Designing a minibinder for the acetolactate synthase small subunit

How does a helix hold on to a sheet that mixes oily, polar and charged side chains? Burying nonpolar surface pays, but a charge or hydroxyl taken out of water needs a new partner. This site on the small subunit of bacterial acetolactate synthase, made mostly of strands, poses that problem. Every structure and outcome here is a computed prediction, untested by experiment.

The target sequence is: MNVTQLSVFLENKPGRLQNILRILYENNINITALTISETQEYGVLRMIVNDPDKAQQALKGDNITSRMTDVLAIEIDDKPGSLFKVIEAFSKRGMNIEYMYAFPGKNEHKCVMIFRFENIEAAKNILATEGYTIVKKIDLIGE

Our starting binder, 65 residues long, is: NRTEEWEEIYKLQADNILQNLPEDIQKEIRPEYEELKRKLFASAKTEEEAIEAFKELEAYLKKFQ

Modelled complex:
């Protein structure tokens, strides 16, 4: 049910992201989705990968700091208002969304939203009540 | 707990820097380091404030490199 995100410390300097991607490539790790949150000097690379344990060990071997974080993947319609309705459902129940990012789903008319919630179990209950599809880990990353 | 993800990343990075110092230095400064880390991150309510906390820890650790 929960999807494991790998969150990686990232310096905002040339070559740092490339080095992380090289390590993942050399270890045959597929990246399904990523986003970068950064300031002037530092940031966090957030990734959905097919083998987060292997990815973390490979990064640790090269002295790169990372942490596993539980997130939810939610399928929504790729049309006007769809994201607003999801956000409204959480907002009216006082649910805080810490961050989110999108990537294209396998269905041409849908997209997949990755959400980080303050309270993931309460978020699941809200999604079930509103009839949203939570994307299973195996459907997202093939495991 | 709003401090789980980005705060944890910056704390872990600072810990990693400490762990790369010589072991005798690590032992000597760890009580002061842990208290400074606790104080700095306790007051950080946003990711931007956590980055500033990390920068102060980094500067502290750099004195021993």
């Amino acid at each position: 049910m929960n999807v494991t995100q790998l969150s990686v410390f990232l310096e905002n300097k040339p070559g740092r992201l490339q080095n992380i991607l090289r390590i993942l490539y050399e270890n045959n790790i597929n990246i399904t989705a990523l986003t970068i949150s950064e300031t002037q000097e530092y940031g966090v690379l957030r990734m959905i990968v097919n083998d987060p344990d292997k990815a973390q060990q490979a990064l640790k071997g090269d002295n790169i700091t990372s942490r596993m974080t539980d997130v939810l993947a939610i399928e929504i319609d790729d049309k006007p208002g769809s994201l607003f309705k999801v956000i409204e459902a959480f907002s009216k129940r006082g649910m805080n969304i810490e961050y989110m990012y999108a990537f294209p789903g396998k269905n041409e008319h849908k997209c997949v939203m990755i959400f980080r919630f303050e309270n993931i179990e309460a978020a699941k209950n809200i999604l079930a009540t509103e009839g949203y599809t939570i994307v299973k880990k195996i459907d997202l990353i093939g495991e | 707990n709003r401090t789980e993800e980005w705060e944890e990343i910056y704390k872990l990075q600072a810990d990693n820097i400490l762990q790369n110092l010589p072991e005798d230095i690590q032992k000597e400064i760890r009580p002061e380091y842990e208290e400074l880390k606790r104080k700095l991150f306790a007051s950080a309510k946003t990711e931007e404030e956590a980055i500033e906390a990390f920068k102060e820890l980094e500067a502290y650790l750099k004195k021993f490199q």

The binder's first helix lies against the strands, its E5 pairing with target R46, and its I9, Y10 and Q13 gathering around target F9. From the third helix, binder I51, F54, K55 and E58 meet target Y42. Each mutant is made from the best design so far, the incumbent, and compared with it.

Do I9L, Y10F and P31G together improve, impair or maintain predicted binding? They improve it, and all three carry forward. Binder L9 keeps target S7, F9 and S66, trading R67 for V8, V44 and T65. Leucine branches farther from the backbone than isoleucine, which may suit this surface. Binder F10 touches target F9 and Y42 as the tyrosine did, while position 31, in the second helix, makes no lasting contact. Binder W6 also settles against target S37, G43 and V44. We cannot credit any one edit.

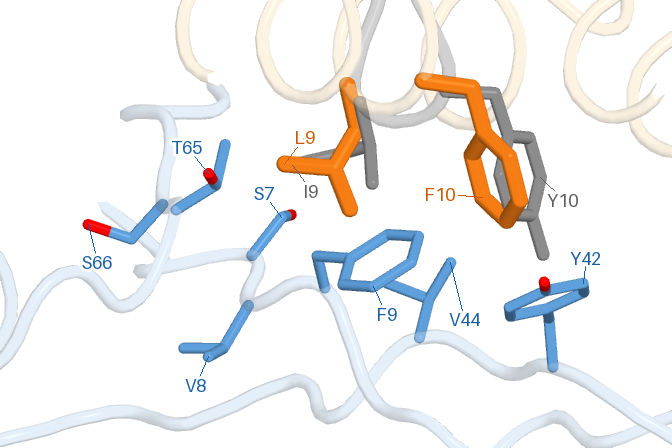
I9L and Y10F, with old side chains gray, new ones orange, and target residues including F9, Y42 and V44 blue. Each close-up shows one of several predicted models, with close polar atoms joined by dashes; the discussion ignores those that don't recur across predictions.

If we make F54Y, does the modelled grip loosen? No, it stays about the same, and the incumbent remains. Either ring rests against target F9 and Y42, and the added hydroxyl finds no new partner on the target.

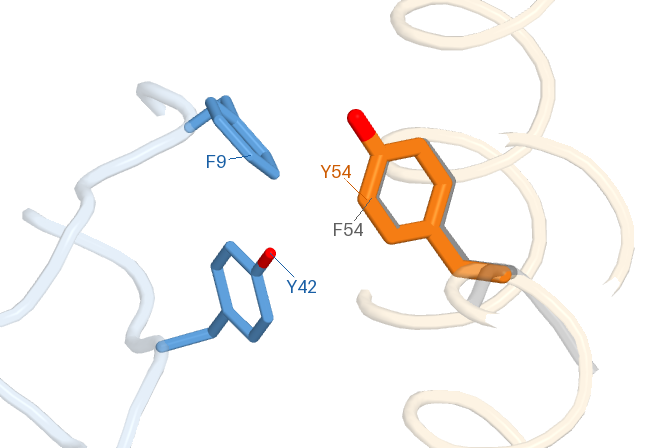
F54Y beside target F9 and Y42.

Is the mutant with N1S and R2E predicted to bind worse than the incumbent? No, better, and it takes over. Neither old residue held steadily to the target. Now binder S1 and E2 make backbone hydrogen bonds to target E118 and E98 respectively, and E2 also touches target Y99 and forms a salt bridge with R46. Binder E5 leaves target S7 and replaces binder E4 as the partner of target R116. An acidic helix tip plausibly suits these arginines, though the two edits are not separated.

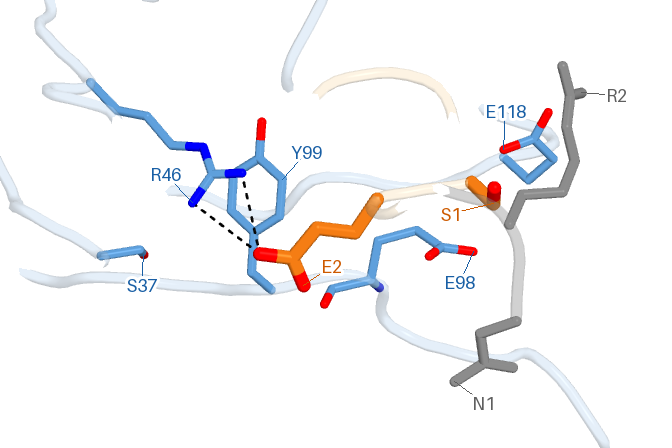
R2E and N1S near target R46, E98, Y99 and E118, with the old binder laid onto the new pose.

Gain, loss or no change from L9V with L12S? A large predicted loss. Valine keeps target S7, F9 and R67 but no longer reaches V44, T65 or S66. Serine, a turn along the helix, hydrogen-bonds to target T65 but gives up R67. Both side chains shrink, and the new bond probably cannot repay the lost burial.

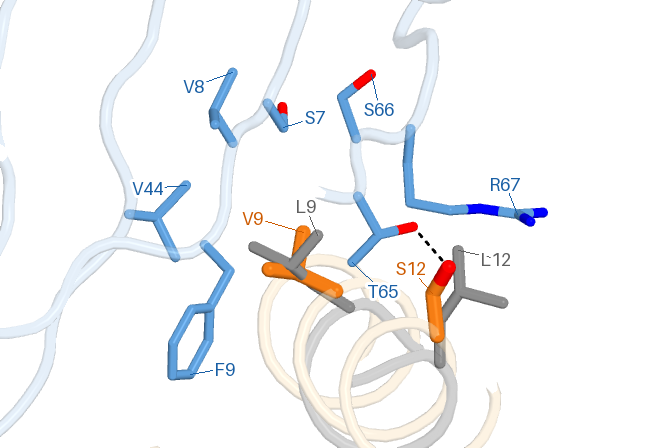
L9V and L12S with target F9, V44, T65 and R67.

What do you expect E2V with I51H to do to binding? The prediction is that they impair it greatly. Valine keeps the backbone bond to target E98 but loses Y99 and the salt bridge to R46. On the third helix, histidine exchanges target T39 for E41 and Y42. Binder E5 also parts from target R116, so lost charge pairing is a plausible cause, although the histidine may contribute.

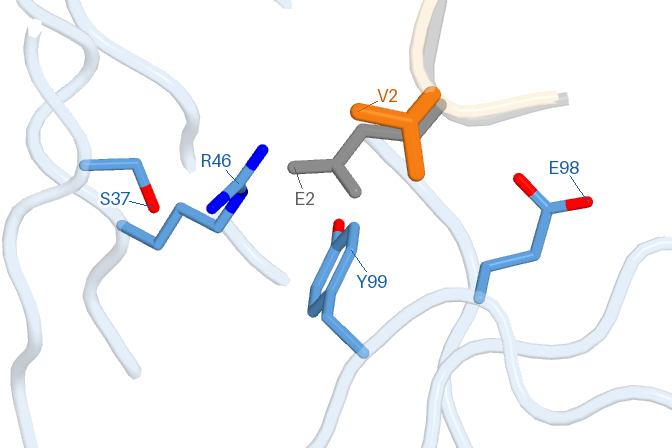
E2V near target R46, E98 and Y99.

Would W6F with L9I cost the binder its grip? Yes, the modelled grip loosens sharply. Phenylalanine keeps target S37 and V44 but misses G43, and isoleucine loses target V44 and T65. The smaller ring and the differently branched chain seem to cover the sheet less well, though either could dominate.

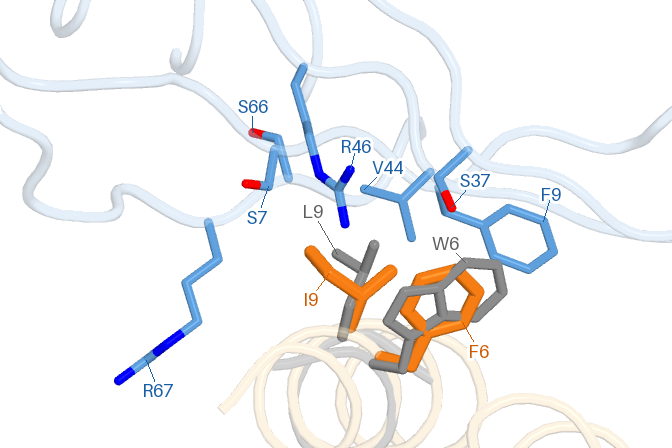
L9I and W6F against target S7, F9, S37 and V44.

Is Q13H a worse binder in the prediction? No, it is about equivalent, so glutamine stays. Histidine reproduces its contact with target F9 and T65, including the hydrogen bond to T65. Both side chains can donate and accept such bonds, which may explain the tie.

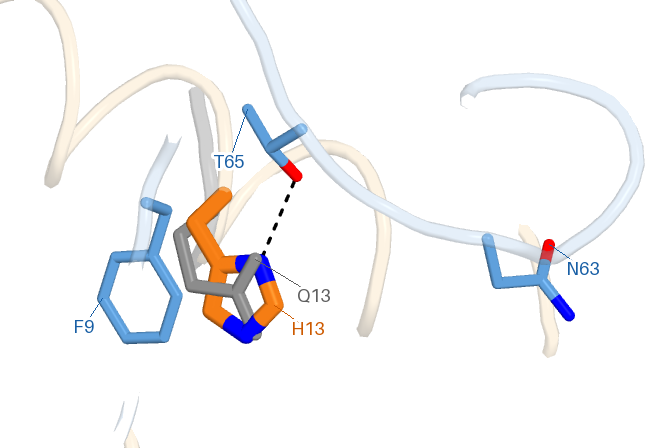
Q13H beside target F9, N63 and T65.

Does L9M bring a gain, a loss or no change? A predicted loss. Methionine picks up target V8 but leaves T65 and S66, and binder L12 and Q13 sit less snugly against target T65. This lone edit suggests that being oily is not enough at binder position 9: leucine's shape appears to fit better than a flexible, unbranched chain.

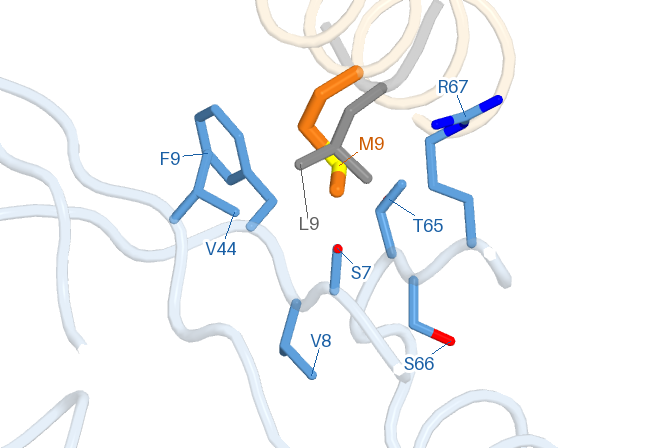
L9M among target V8, F9, V44, T65 and S66.

Will E2S with I51V improve, impair or maintain binding? They are predicted to roughly maintain it, and the incumbent stands. Serine keeps the backbone bond to target E98, loses Y99, and meets R46 with a hydrogen bond instead of a salt bridge. Valine touches target Y42 where isoleucine touched T39. Remember that a tie can mean two neutral edits or two that cancel.

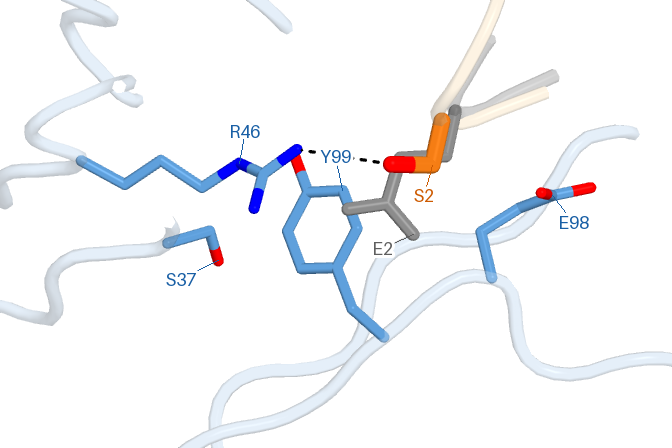
E2S near target R46, E98 and Y99.

If we make I51V alone, does the grip slacken? No, it is predicted to tighten, and this mutant becomes the incumbent. Isoleucine rested on target T39, whereas valine only grazes T39 and Y42, and binder W6 now reaches that threonine. Perhaps trimming one side chain lets the other settle. We can also infer that E2S cancelled this benefit in the previous mutant.

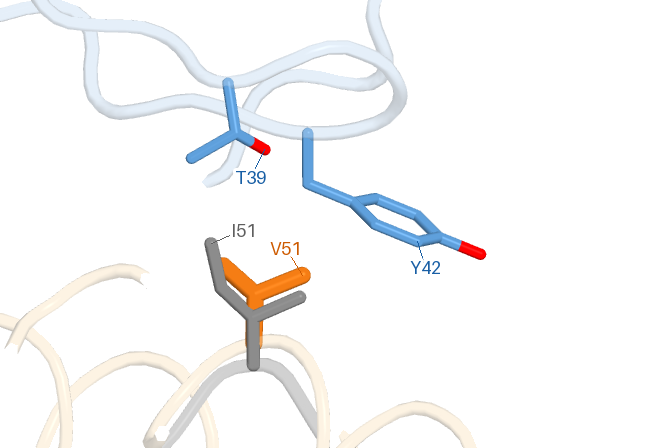
I51V beside target T39 and Y42.

Is Q13H worse when made on this new incumbent? No, computed binding is again about equal, and the edit is left behind. Histidine still matches glutamine's contacts with target F9 and T65, hydrogen bond included.

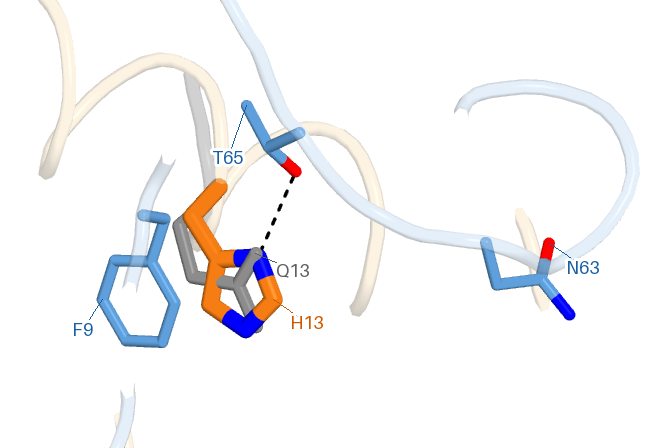
Q13H with target F9, N63 and T65.

Gain, loss or no change from E5D with F54P? A large predicted loss. Binder E5 bridged target R46 and R116 and hydrogen-bonded to Y99, while the shorter aspartate merely brushes target V44. Proline keeps target Y42 but loses F9. The whole pose shifts, and binder S1 and E2 lose their bonds to the target. Shorter reach could be responsible, as could proline's tendency to break a helix.

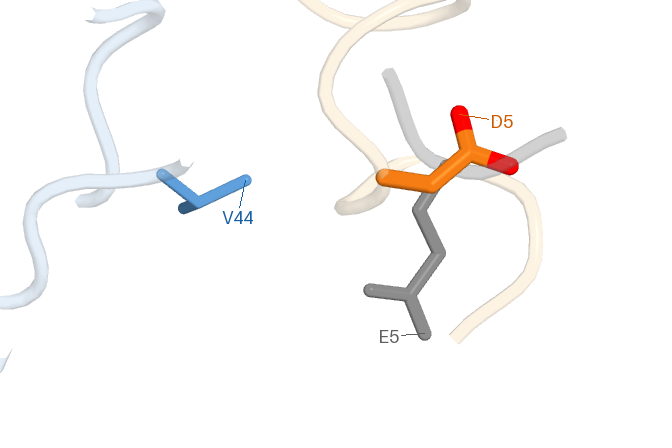
E5D near target V44, with the old binder laid onto the new pose.

How should binding respond to S1N, W6F and L9I together? It is predicted to suffer badly. Asparagine loses the backbone bond to target E118, phenylalanine falls short of target E38 and T39, and isoleucine gives up target V8 and T65. The pair W6F and L9I again accompanies thinner coverage of the sheet, a likely source of trouble.

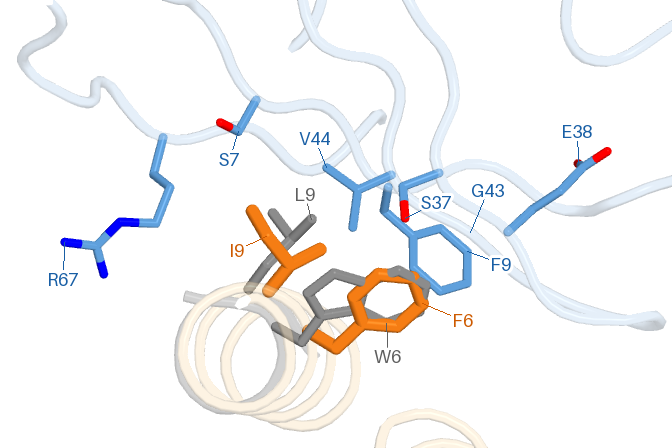
L9I and W6F with target F9, S37, E38 and V44.

Would a mutant with S1N, W6L and E58K lose grip? Yes, the predicted hold is far weaker. Tryptophan spanned target S37, E38, T39, G43 and V44, but leucine scarcely reaches V44. Asparagine's backbone bond goes to target E98 instead of E118, and lysine trades a hydrogen bond with target Y42 for a salt bridge with E11. Losing the broad ring looks costliest, though that is an inference.

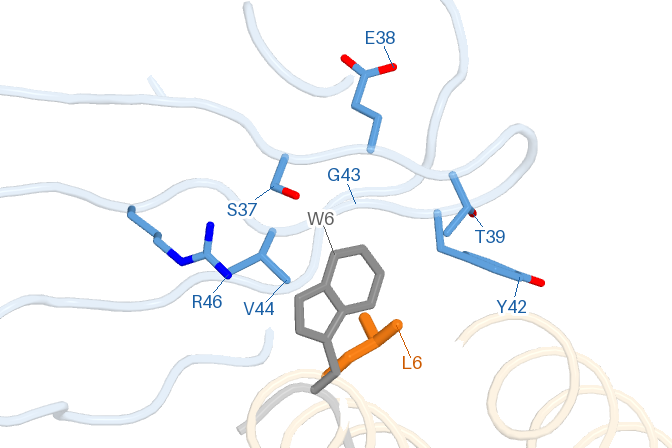
W6L among target S37, E38, T39, G43 and V44.

Is F10V with L12D worse than the incumbent? Yes, its computed binding is far worse. Valine keeps target F9 but loses Y42, which the phenylalanine also reached. Aspartate stays against target T65 and forms a salt bridge with R67, where leucine simply lay alongside. An exposed ion pair competes with water, so it may be poor compensation for the nonpolar surface these edits remove.

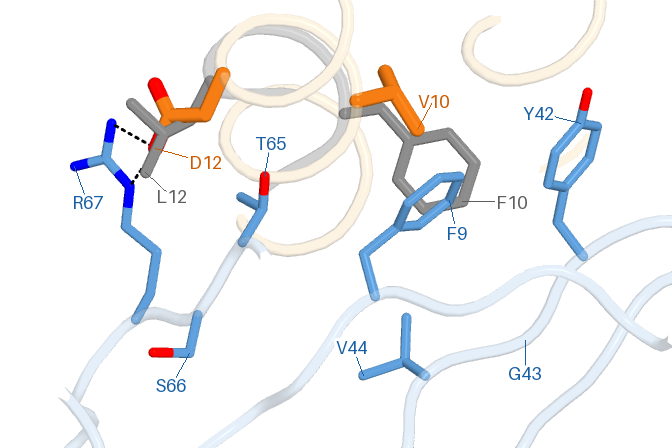
L12D and F10V with target F9, Y42, T65 and R67.

Do we gain, lose or break even with W6S and K55Q? We lose heavily in the prediction. Serine only skims target V44 and R46, vacating the tryptophan's patch. Glutamine keeps target Y42 but turns the salt bridge with E41 into a hydrogen bond, and binder F10 slips off target Y42. This fits a need for bulk at binder position 6, without clearing K55Q.

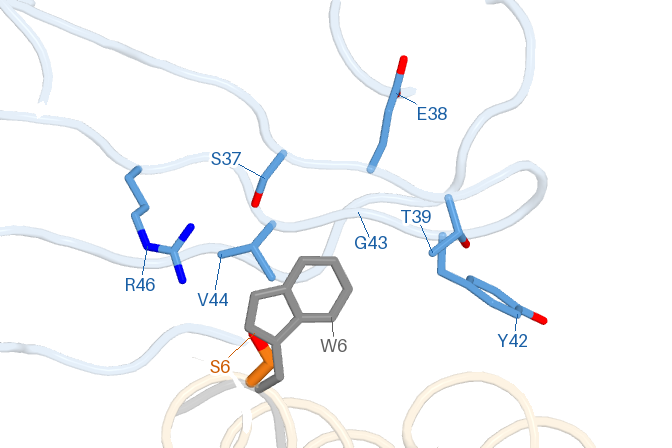
W6S near target S37, T39, V44 and R46.

Do E5W and K55R improve, impair or maintain binding? They are predicted to impair it severely. Tryptophan finds target S7, V44 and R67 but abandons the glutamate's links to target R46, R116 and Y99. Arginine keeps the salt bridge to target E41 while losing Y42. Binder L9 also loses target S7, T65 and S66, so the large ring may disturb its neighbour as well as remove a useful charge.

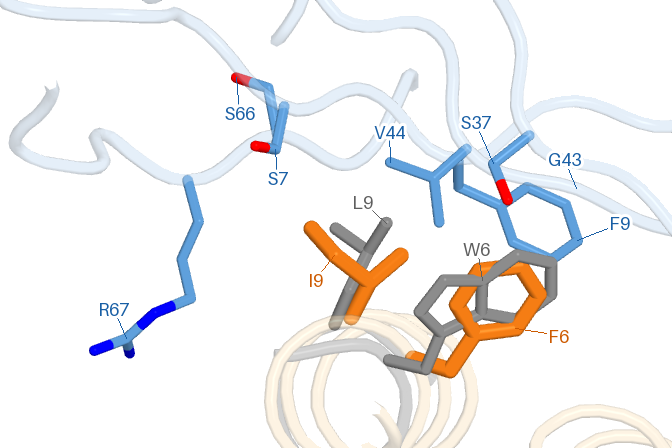
E5W among target S7, V44, R46, R67, Y99 and R116.

With E2R, W6F and L9I, would the grip loosen? Yes, in the model it loosens greatly. Arginine loses target R46 and Y99 and hardly meets E98, as we might expect of a positive charge brought near another. Phenylalanine again loses target E38 and T39, and isoleucine target V8 and T65. Since those two edits already fared badly together, we cannot tell what E2R adds.

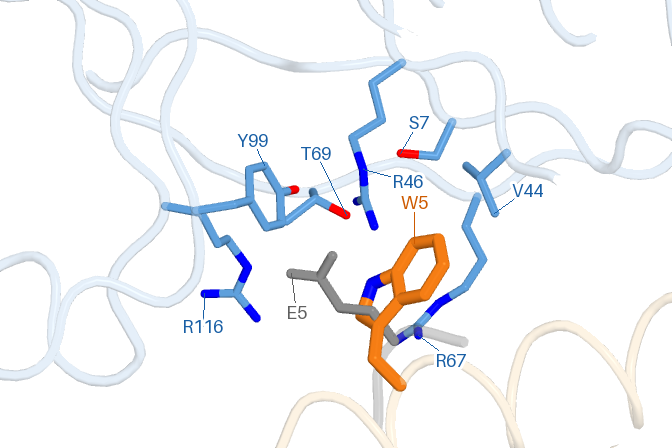
L9I and W6F against target F9, S37, G43 and V44.

Is E2K with F10Y predicted to bind worse than the incumbent? Yes, far worse. Lysine holds none of the glutamate's contacts with target R46, E98 and Y99, and binder S1 lets go of target E118. Tyrosine touches target F9 and Y42 just as phenylalanine did. The contacts point to the charge reversal, but a cost from the hydroxyl cannot be excluded.

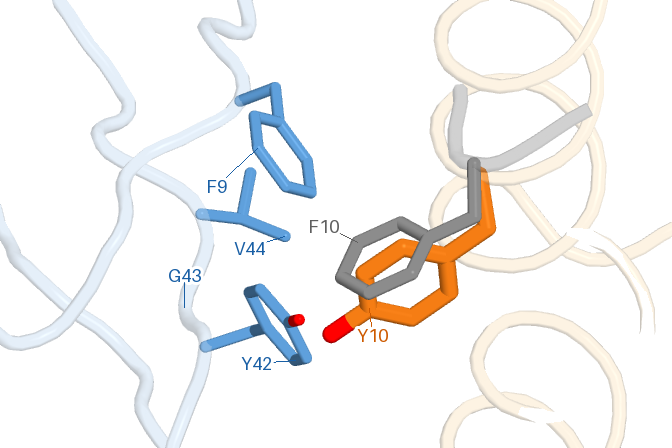
F10Y beside target F9, Y42, G43 and V44.

The best design overall therefore carries N1S, R2E, I9L, Y10F, P31G and I51V. It is predicted to bind far better than the start, and its interface is modelled with confidence.

Its sequence is: SETEEWEELFKLQADNILQNLPEDIQKEIRGEYEELKRKLFASAKTEEEAVEAFKELEAYLKKFQ

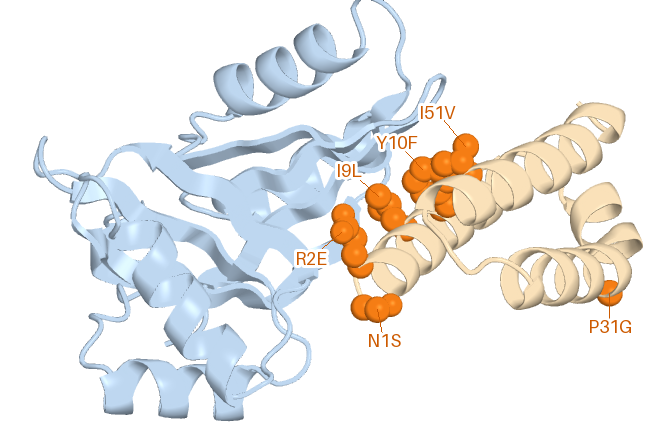
The final complex, with the target pale blue, the binder pale orange, and side chains that differ from the start as orange spheres.

So what does this target want? The predictions favor a first helix with an acidic tip: binder E2 and E5 facing target R46 and Y99, with E5 also reaching target R116. Further along they favor shaped nonpolar surface, with the broad binder W6 over target S37 to T39, G43 and V44, binder L9 across the strands, binder F10 against target F9 and Y42, and binder L12 beside target T65 and R67. Among these, only the preference for leucine over methionine at position 9 rests on a lone edit. Binder position 13 accepts either glutamine or histidine as a partner for target T65.

On the third helix, the predictions favor valine over isoleucine at 51 and accept phenylalanine or tyrosine at 54, while binder K55 and E58 remain partners for target E41 and Y42. They disfavor mutants that remove or reverse the tip's negative charges, shrink the nonpolar side chains of the first helix, or put proline in the third, even when a new hydrogen bond or salt bridge appears in exchange.